Designing an antibody against cyclic pyranopterin monophosphate synthase

A phenylalanine on a strand, with leucines close by, is the most distinctive residue at this site on bacterial cyclic pyranopterin monophosphate synthase. Helices and loops form the rest of the site. Every structure and every verdict on binding here comes from computation, not measurement.

Target sequence: MSALTHFNADGQAHMVDVGGKTDSCRRAIASGQIAMLPATFALVQSGGHKKGDVLGIARLAAIMASKHTGTLIPLCHPLALTHVDVAFSLDPAHSTITCQVTAETVGKTGVEMEALTAVNIGLLTIYDMCKAVDRGMVIGQIRLLEKQGGKSGHWRADQIPAGEQTDASPLAG

Starting antibody Fv: VH: EVQLVQSGAEVKKPGSSVKVSCKASGYTFTAYIMHWVRQAPGQSLEWIGYIIPANGDTDYNQKFKNRATLTVDNPTNTAYMELSSLRSEDTAFYYCVNLQPPLDYWGQGTLVTVSS VL: DIQLTQSPSTLSASVGDRVTITCRASESLKFVTTNQLTWFQQKPGKAPKLLMYAADKLQSGVPSRFSGSGSGTEFTLTISSLQPDDFATYYCQQKLGLSTSFGQGTKVEVK

Computed backbone of the complex, before any changes:
């Protein structure tokens, strides 16, 4: 049987009822990557010295998206976030940019969707700003890395570094 | 294999122009940025400018901004560097370069000699 | 306009010596979490060869006796035990954007 919580006893979509829960500190970390051509990657790096700040705009878009998650994901509860941190890391060897978002609230439900939405829109903003040079960019590997708080307690994705996995992982490069 | 093959050595008089070609093979030409770098005999490396083959955008070291012109011909995977109003101090080896670490491919160099 | 200053300009050394070359930038080369500094080796009559990128990452095929360190404005290239093949001129290069510049070079020569 399905363990899905967004359907009622009649199989219809509903928002999960949280009215009986107490407030607690909630935190989530999500990540994703955008792969691009080396020339596109170099253009993103150039914004760090002057000219156009692609990553700065993407950071702002990610923060704004986290705040609008309840309007974008139909069954998510609206939340008042207490903290959103957006971090980028650049891998010149593979011409990839990783976006990592930490979201925090004090409330009755988790912030996983806020972190995931922020990652998606941050990466999509990089795509939009660079598409004139590179239409073949690939956004992917979007995942929850960690959550803390609430009934579920502390959860973490894979605790071994992705580069040490022995299989031909699709997450490599 | 990646290759950057440049045109042959040139001897020029002061006040003239030179156009050096660089034919690329073994990679997707429009996926990378092409740089031009020169080195006078016994001297350090000097950056001239770059061109982005995908959209034609260029920028130049201020020293060369009014004398250097970088162009590409994407169908033939060829980059060009033209330097005008030549002087004796322009005598140097001129290189086309993919400077996108870990990618490190240099043309063989083109000696341009400027003498009367 | 980022200035790179290498020291020393010339270094005399013997096979087996530990060699250290420094590069100082006029402004920080850090972008996000990486330092945008590259090291090249050049032998007479040849094009430069990439040794290190991102300040401390060794290029494929470069011997492990080469290492790089530093952050921000101060960087070093170290050869732990100099070999005959290592007598050459070494350049640092900044890549904090599309525009670039080189240090003036450090010649490592036989003592």
């Amino acid at each position: 049987m399905s363990a899905l919580t967004h359907f009622n006893a009649d199989g219809q979509a509903h928002m999960v009822d949280v009215g009986g829960k107490t407030d607690s500190c909630r935190r989530a970390i999500a990540s994703g990557q955008i792969a691009m051509l080396p020339a596109t990657f170099a253009l993103v790096q150039s914004g760090g010295h002057k000219k156009g700040d692609v990553l700065g705009i993407a950071r702002l878009a990610a923060i704004m998206a986290s705040k609008h998650t309840g309007t974008l994901i139909p069954l998510c509860h609206p939340l008042a976030l207490t903290h959103v941190d957006v971090a980028f890391s650049l891998d010149p060897a593979h011409s990839t940019i990783t976006c990592q978002v930490t979201a925090e609230t004090v409330g009755k439900t988790g912030v996983e969707m806020e972190a995931l939405t922020a990652v998606n829109i941050g990466l999509l903003t990089i795509y939009d700003m660079c598409k004139a040079v590179d239409r073949g960019m690939v956004i992917g590997q979007i995942r929850l890395l960690e959550k803390q708080g609430g009934k579920s307690g502390h959860w973490r994705a894979d605790q071994i570094p992705a580069g040490e996995q022995t299989d031909a992982s699709p997450l490599a490069g | 294999e990646v290759q950057l093959v440049q045109s042959g050595a040139e001897v020029k008089k002061p006040g003239s122009s030179v156009k050096v070609s660089c034919k690329a093979s073994g990679y997707t030409f429009t996926a990378y940025i092409m740089h031009w770098v020169r080195q006078a005999p016994g001297q350090s490396l000097e950056w001239i400018g770059y061109i982005i083959p995908a959209n034609g955008d260029t920028d130049y070291n201020q020293k060369f901004k009014n004398r250097a012109t970088l162009t590409v011909d994407n169908p033939t995977n060829t980059a060009y560097m033209e330097l005008s109003s030549l002087r004796s101090e322009d005598t140097a080896f001129y290189y086309c370069v993919n400077l996108q670490p870990p990618l490190d491919y240099w043309g063989q160099g083109t000696l341009v000699t400027v003498s009367s | 306009d980022i200035q790179l200053t290498q020291s020393p300009s010339t270094l005399s050394a013997s096979v087996g010596d530990r060699v250290t070359i420094t590069c100082r930038a006029s402004e920080s080369l850090k972008f996000v979490t990486t330092n945008q500094l590259t090291w090249f080796q050049q032998k007479p009559g040849k094009a430069p060869k990439l040794l290190m990128y991102a300040a401390d990452k060794l290029q494929s095929g470069v011997p492990s006796r080469f290492s790089g360190s530093g952050s921000g404005t101060e960087f070093t290239l170290t050869i732990s035990s100099l070999q005959p093949d290592d007598f050459a001129t070494y350049y640092c290069q900044q890549k904090l954007g599309l525009s670039t510049s080189f240090g003036q070079g450090t010649k490592v020569e036989v003592k």

Numbering is sequential along each chain. Antibody residues are marked heavy or light, and unmarked residues belong to the target. The starting antibody is the current lead until a mutant surpasses it.

1. Problem: What happens with heavy Y32→F, in CDR-H1? Solution: Predicted affinity decreases sharply. The tyrosine rests against P38 in a target helix, whereas the mutant has no reliable pose. Phenylalanine keeps the ring, so the hydroxyl may matter, although the contacts do not show how.

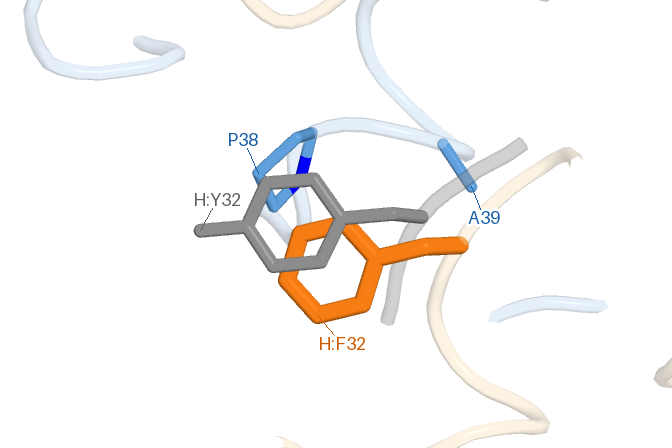
Heavy Y32→F is overlaid on the starting pose near P38 and A39, with the old side chain gray, the new one orange and target residues blue. Here and below, any dashes link polar atoms that lie close in one sampled model; the text counts only contacts that most of the models share.

2. Problem: How does heavy A31→N, also in CDR-H1, fare? Solution: Predicted affinity is essentially unchanged. Asparagine, like alanine, lies against L37 and makes a backbone-to-backbone hydrogen bond with A39, which needs no particular side chain. Heavy P102 picks up contact with P92, but the lead stays.

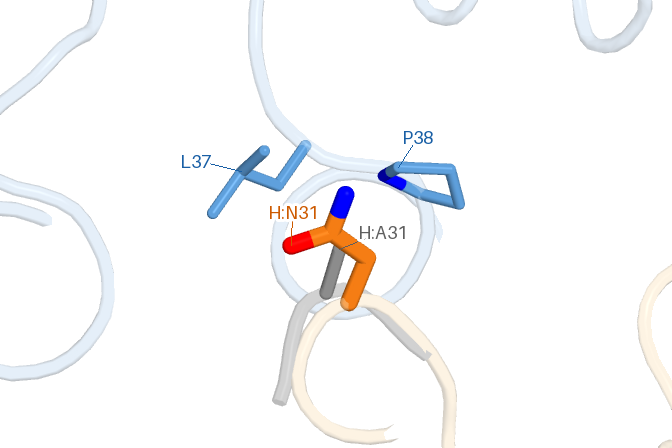
Heavy A31→N is shown beside L37 and P38.

3. Problem: What does heavy I33→M, further along that loop, do? Solution: The mutant is predicted to bind far worse. Isoleucine sits against A39, and with methionine the model cannot place the antibody dependably. A compact, branched side chain may suit this small helical residue better than a long, flexible one.

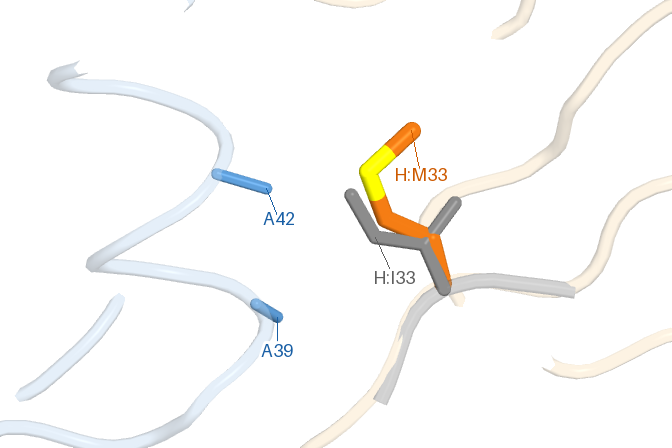
Heavy I33→M is overlaid on the starting pose near A39 and A42.

4. Problem: What follows from light L96→G, in CDR-L3? Solution: Predicted affinity increases, and this mutant becomes the current lead. Leucine leans on H49, while glycine only brushes Q45 and S46. Removing the side chain perhaps lets the loop settle more comfortably by the helix, outweighing the lost contact.

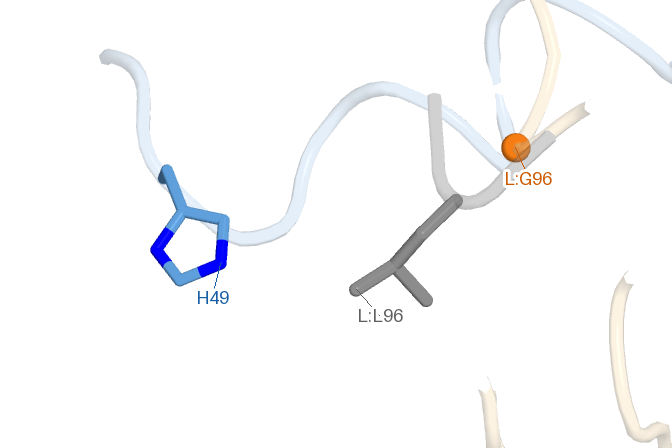
Light L96→G is shown with H49.

5. Problem: What about heavy Y32→F/I52→W/P101→F with light G97→I? Solution: The predicted effect is strongly negative. In the lead, heavy Y32 meets P38, heavy I52 grazes L43, heavy P101 grazes P92, and light G97 skims A42 and Q45. The mutant yields no trustworthy pose. Added bulk may crowd the interface, but heavy Y32→F is very damaging alone, so the others cannot be judged.

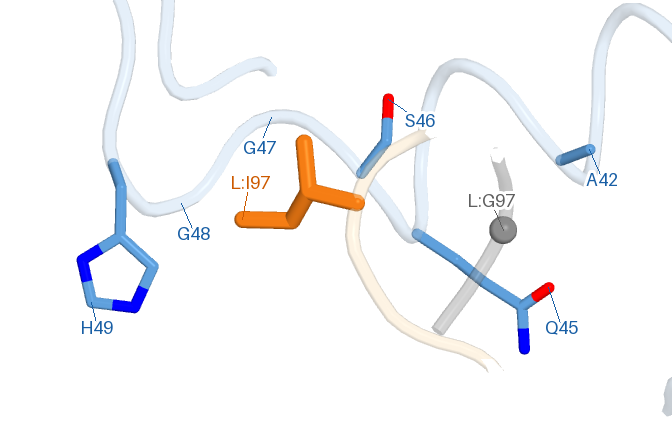
Light G97→I is overlaid on the lead's pose near A42, Q45, S46 and H49.

6. Problem: How does heavy A31→P compare with the current lead? Solution: It is predicted to bind much worse. Alanine's contact with L37 and hydrogen bond with A39 give way to an uncertain pose. Proline restricts the backbone and lacks an amide hydrogen, either of which could upset this main-chain pairing.

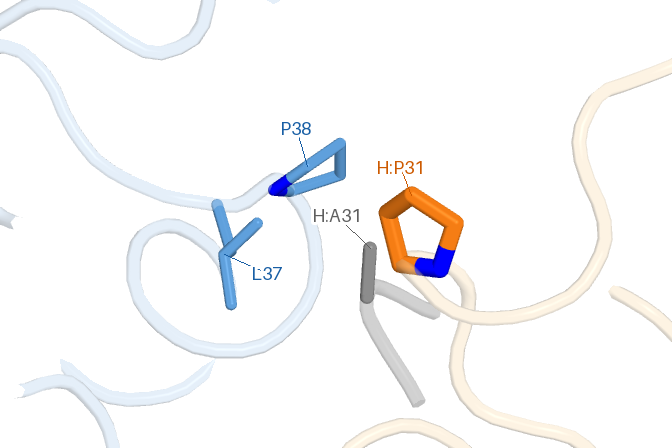
Heavy A31→P is shown beside L37 and P38.

7. Problem: What comes of heavy A31→R with light T33→A/T34→R/G96→P? Solution: Predicted affinity decreases steeply. In the lead, heavy A31 adjoins L37 and A39, light T33 and T34 in CDR-L1 skim the strand at L90, and light G96 brushes the helix. No credible pose remains. Long, charged arginines may sit poorly beside leucines, and proline may stiffen CDR-L3, but no mutation is isolated.

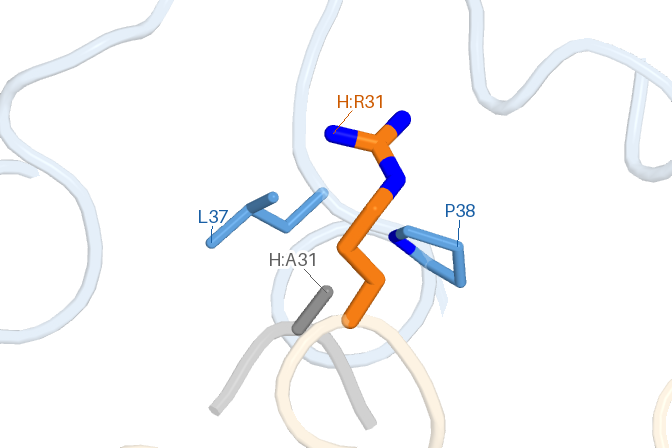
Heavy A31→R is shown beside L37 and P38.

8. Problem: What does heavy A31→N do now that light G96 is in place? Solution: The predicted effect is again neutral, and the lead stands. The L37 contact and the hydrogen bond with A39 both persist, suggesting that this modest polar side chain fits without contributing much.

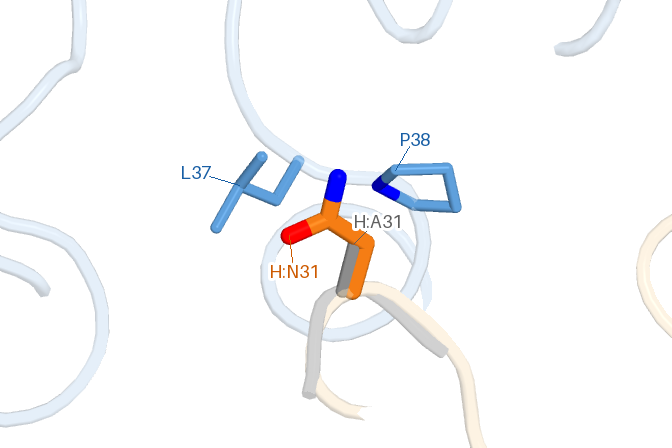
Heavy A31→N is shown with L37 and P38.

9. Problem: How does light T33→I, in CDR-L1, turn out? Solution: The mutant is predicted to bind far worse. Threonine has only glancing contact with F88, S89 and L90, yet isoleucine leaves the pose unresolved. A small polar group may suit the strand's backbone better than a larger hydrocarbon, though such faint contacts hardly explain so large a drop.

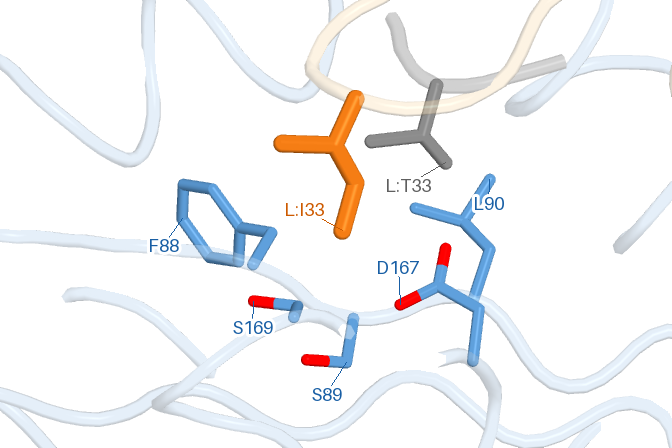
Light T33→I is shown near F88, S89 and L90.

10. Problem: What results from heavy A31→N/I33→V with light T33→E/G96→L? Solution: Predicted affinity decreases. Heavy N31 keeps alanine's contacts, and heavy V33 still meets A39. Light E33 loses threonine's slight touch on the strand, light L96 returns to H49, and light Q36 gains a hydrogen bond to Q45. Undoing the helpful glycine plausibly explains some of the loss, but valine or glutamate may share the blame.

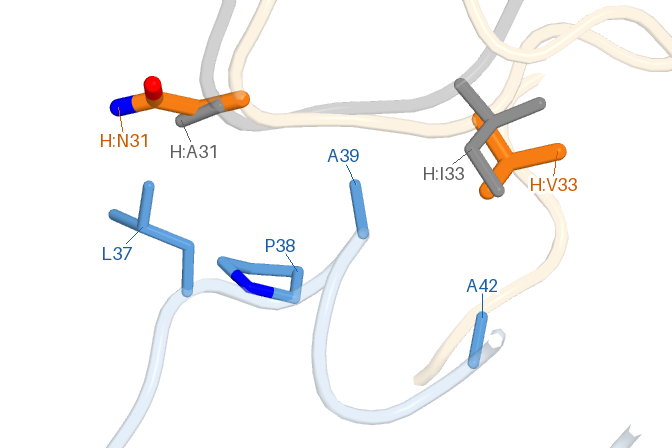
Heavy A31→N/I33→V is shown with L37, P38, A39 and A42.

11. Problem: What is the effect of heavy A31→M/P102→Y with light V32→L/T33→F? Solution: The predicted effect is severely negative. Beforehand, heavy A31 meets L37, heavy P102 in CDR-H3 meets A93, light V32 nestles against F88 and L90, and light T33 skims the same strand. Afterwards there is no dependable pose. Every replacement is larger, so crowding is possible, though its source is unclear.

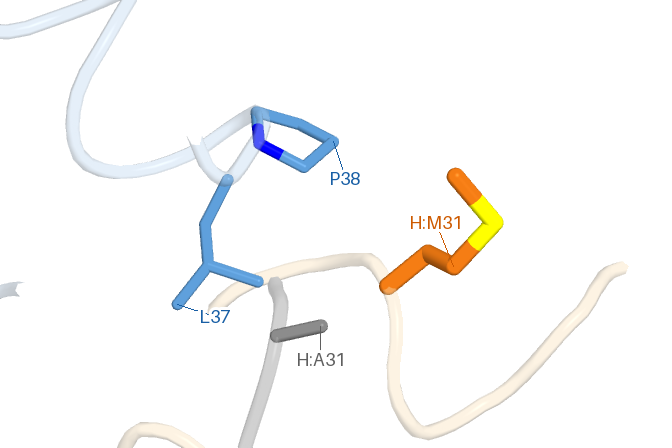
Heavy A31→M is shown beside L37 and P38.

12. Problem: How does heavy A31→Y with light F31→I/T33→Q/L98→Y perform? Solution: It is predicted to bind much worse. In the lead, light F31 lies against V44, Q45, L55 and L90, and light L98 against A42, L43 and S46. The mutant cannot be placed with confidence. Reshaping these well-packed residues could be costly, as could enlarging heavy A31 beside L37 or light T33 beside the strand.

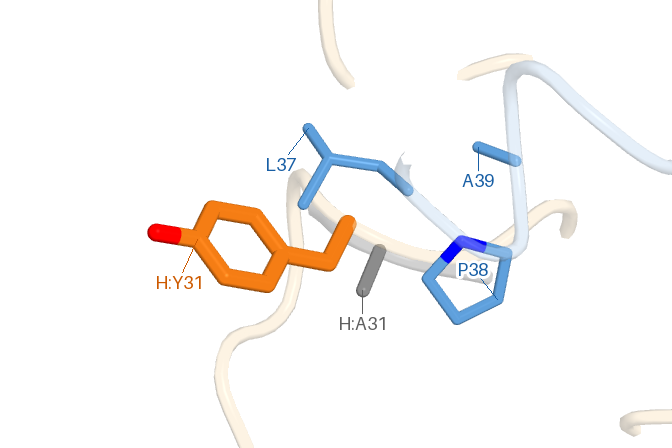
Heavy A31→Y is shown with L37, P38 and A39.

13. Problem: What happens with light F31→L alone, in CDR-L1? Solution: Predicted affinity decreases greatly. The phenyl ring spans V44 and Q45 in the helix, L55, and L90 in the strand, while leucine gives no settled pose. Hydrophobicity alone seems insufficient, and the ring's breadth and flat shape probably matter.

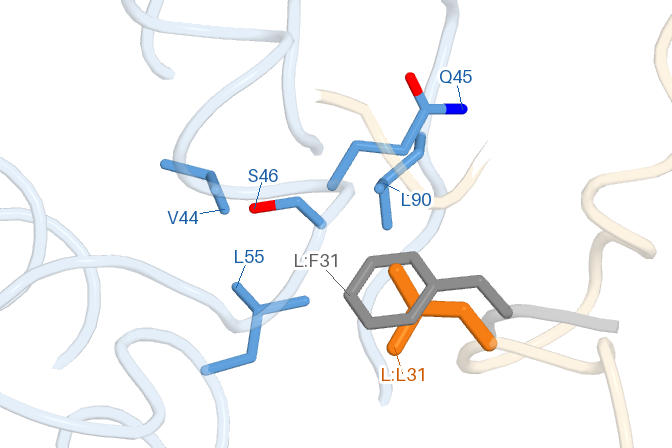
Light F31→L is shown among V44, Q45, S46, L55 and L90.

14. Problem: And light V32→S, next door? Solution: This mutant is predicted to bind far worse. Valine fits against F88 and L90, and with serine the pose becomes unreliable. A smaller, polar side chain probably covers this hydrophobic patch poorly.

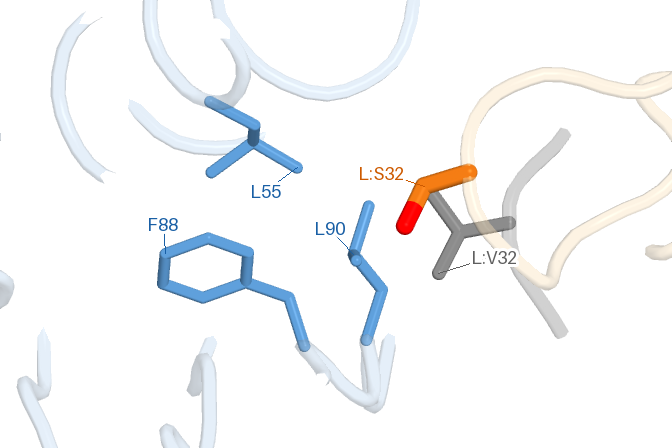
Light V32→S is shown near L55, F88 and L90.

15. Problem: What does light T34→V, in the same loop, do? Solution: The predicted effect is positive, making this the current lead. Threonine merely grazes L90, whereas valine sits against both L90 and P92. Light T33 also gains a hydrogen bond to the L90 backbone, and light Q36 one to Q45. Exchanging a hydroxyl for a methyl likely suits these nonpolar neighbors and may seat the loop better.

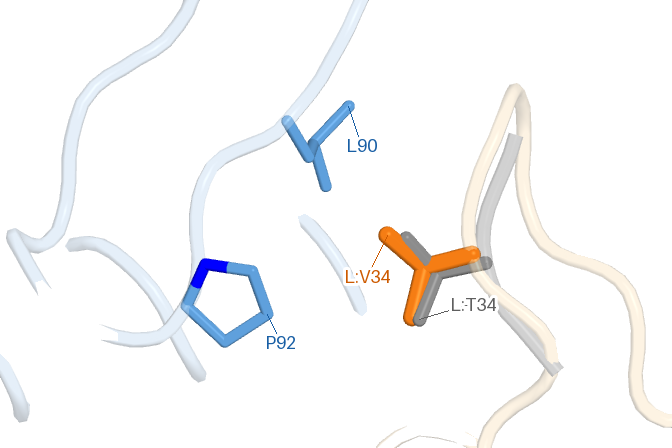
Light T34→V is shown with L90 and P92.

16. Problem: What about heavy A31→N/L103→F with light V34→L/K95→L? Solution: Predicted affinity increases, and the mutant takes over as the current lead. Heavy N31 preserves the L37 and A39 contacts, and light L34 keeps L90 and P92. Heavy position 103 and light position 95, both in CDR3 loops, have no lasting target contact before or after. Light Q36 loses its bond to Q45, and light L98 its contact with A42. The contacts do not explain the gain, and no single mutation can be credited.

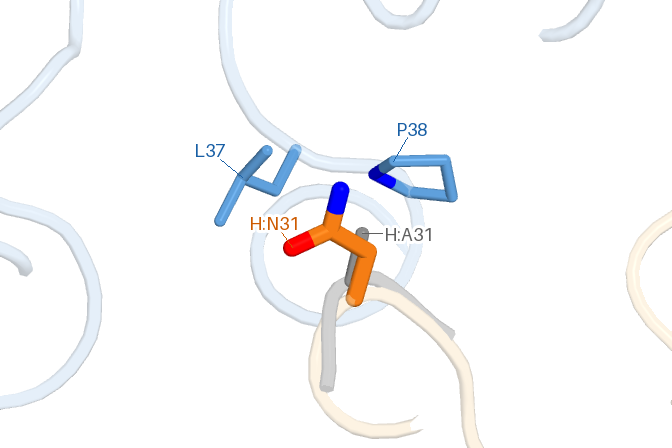
Heavy A31→N is shown next to L37 and P38.

Mutant 16 is the best overall, carrying heavy A31→N/L103→F and light T34→L/K95→L/L96→G. It is predicted to bind far better than the starting antibody, and its modelled interface is moderately confident.

Final sequence: VH: EVQLVQSGAEVKKPGSSVKVSCKASGYTFTNYIMHWVRQAPGQSLEWIGYIIPANGDTDYNQKFKNRATLTVDNPTNTAYMELSSLRSEDTAFYYCVNLQPPFDYWGQGTLVTVSS VL: DIQLTQSPSTLSASVGDRVTITCRASESLKFVTLNQLTWFQQKPGKAPKLLMYAADKLQSGVPSRFSGSGSGTEFTLTISSLQPDDFATYYCQQLGGLSTSFGQGTKVEVK

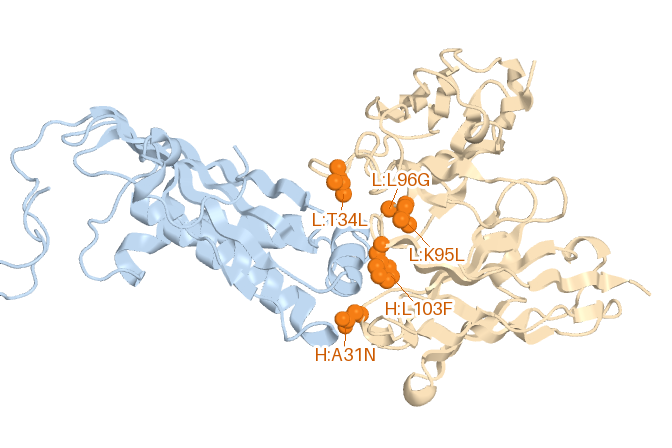
The final complex shows the target in pale blue, the antibody in pale orange, and side chains that differ from the start as orange spheres.

The predictions favor a closely fitted, hydrophobic CDR-L1: an aromatic ring at light 31 against V44, Q45, L55 and L90, valine at light 32 against F88 and L90, and valine or leucine at light 34 against L90 and P92. Threonine at light 33 adds a hydrogen bond to the strand's backbone. In CDR-L3, glycine is preferred to leucine at light 96, while light L98 covers L43 and S46.

On the heavy chain, they favor alanine or asparagine at 31, preserving the backbone bond to A39, tyrosine at 32 against P38, and isoleucine at 33 against A39. The final model also has heavy Q100 bonding to the P38 backbone and heavy D57 forming a salt bridge with K50, though neither is tested by mutation.

The changes to avoid, by prediction, are proline at heavy 31, phenylalanine at heavy 32, methionine at heavy 33, leucine at light 31, serine at light 32 and isoleucine at light 33. Mutants that enlarge several contacting residues at once also tend to be predicted to bind much worse.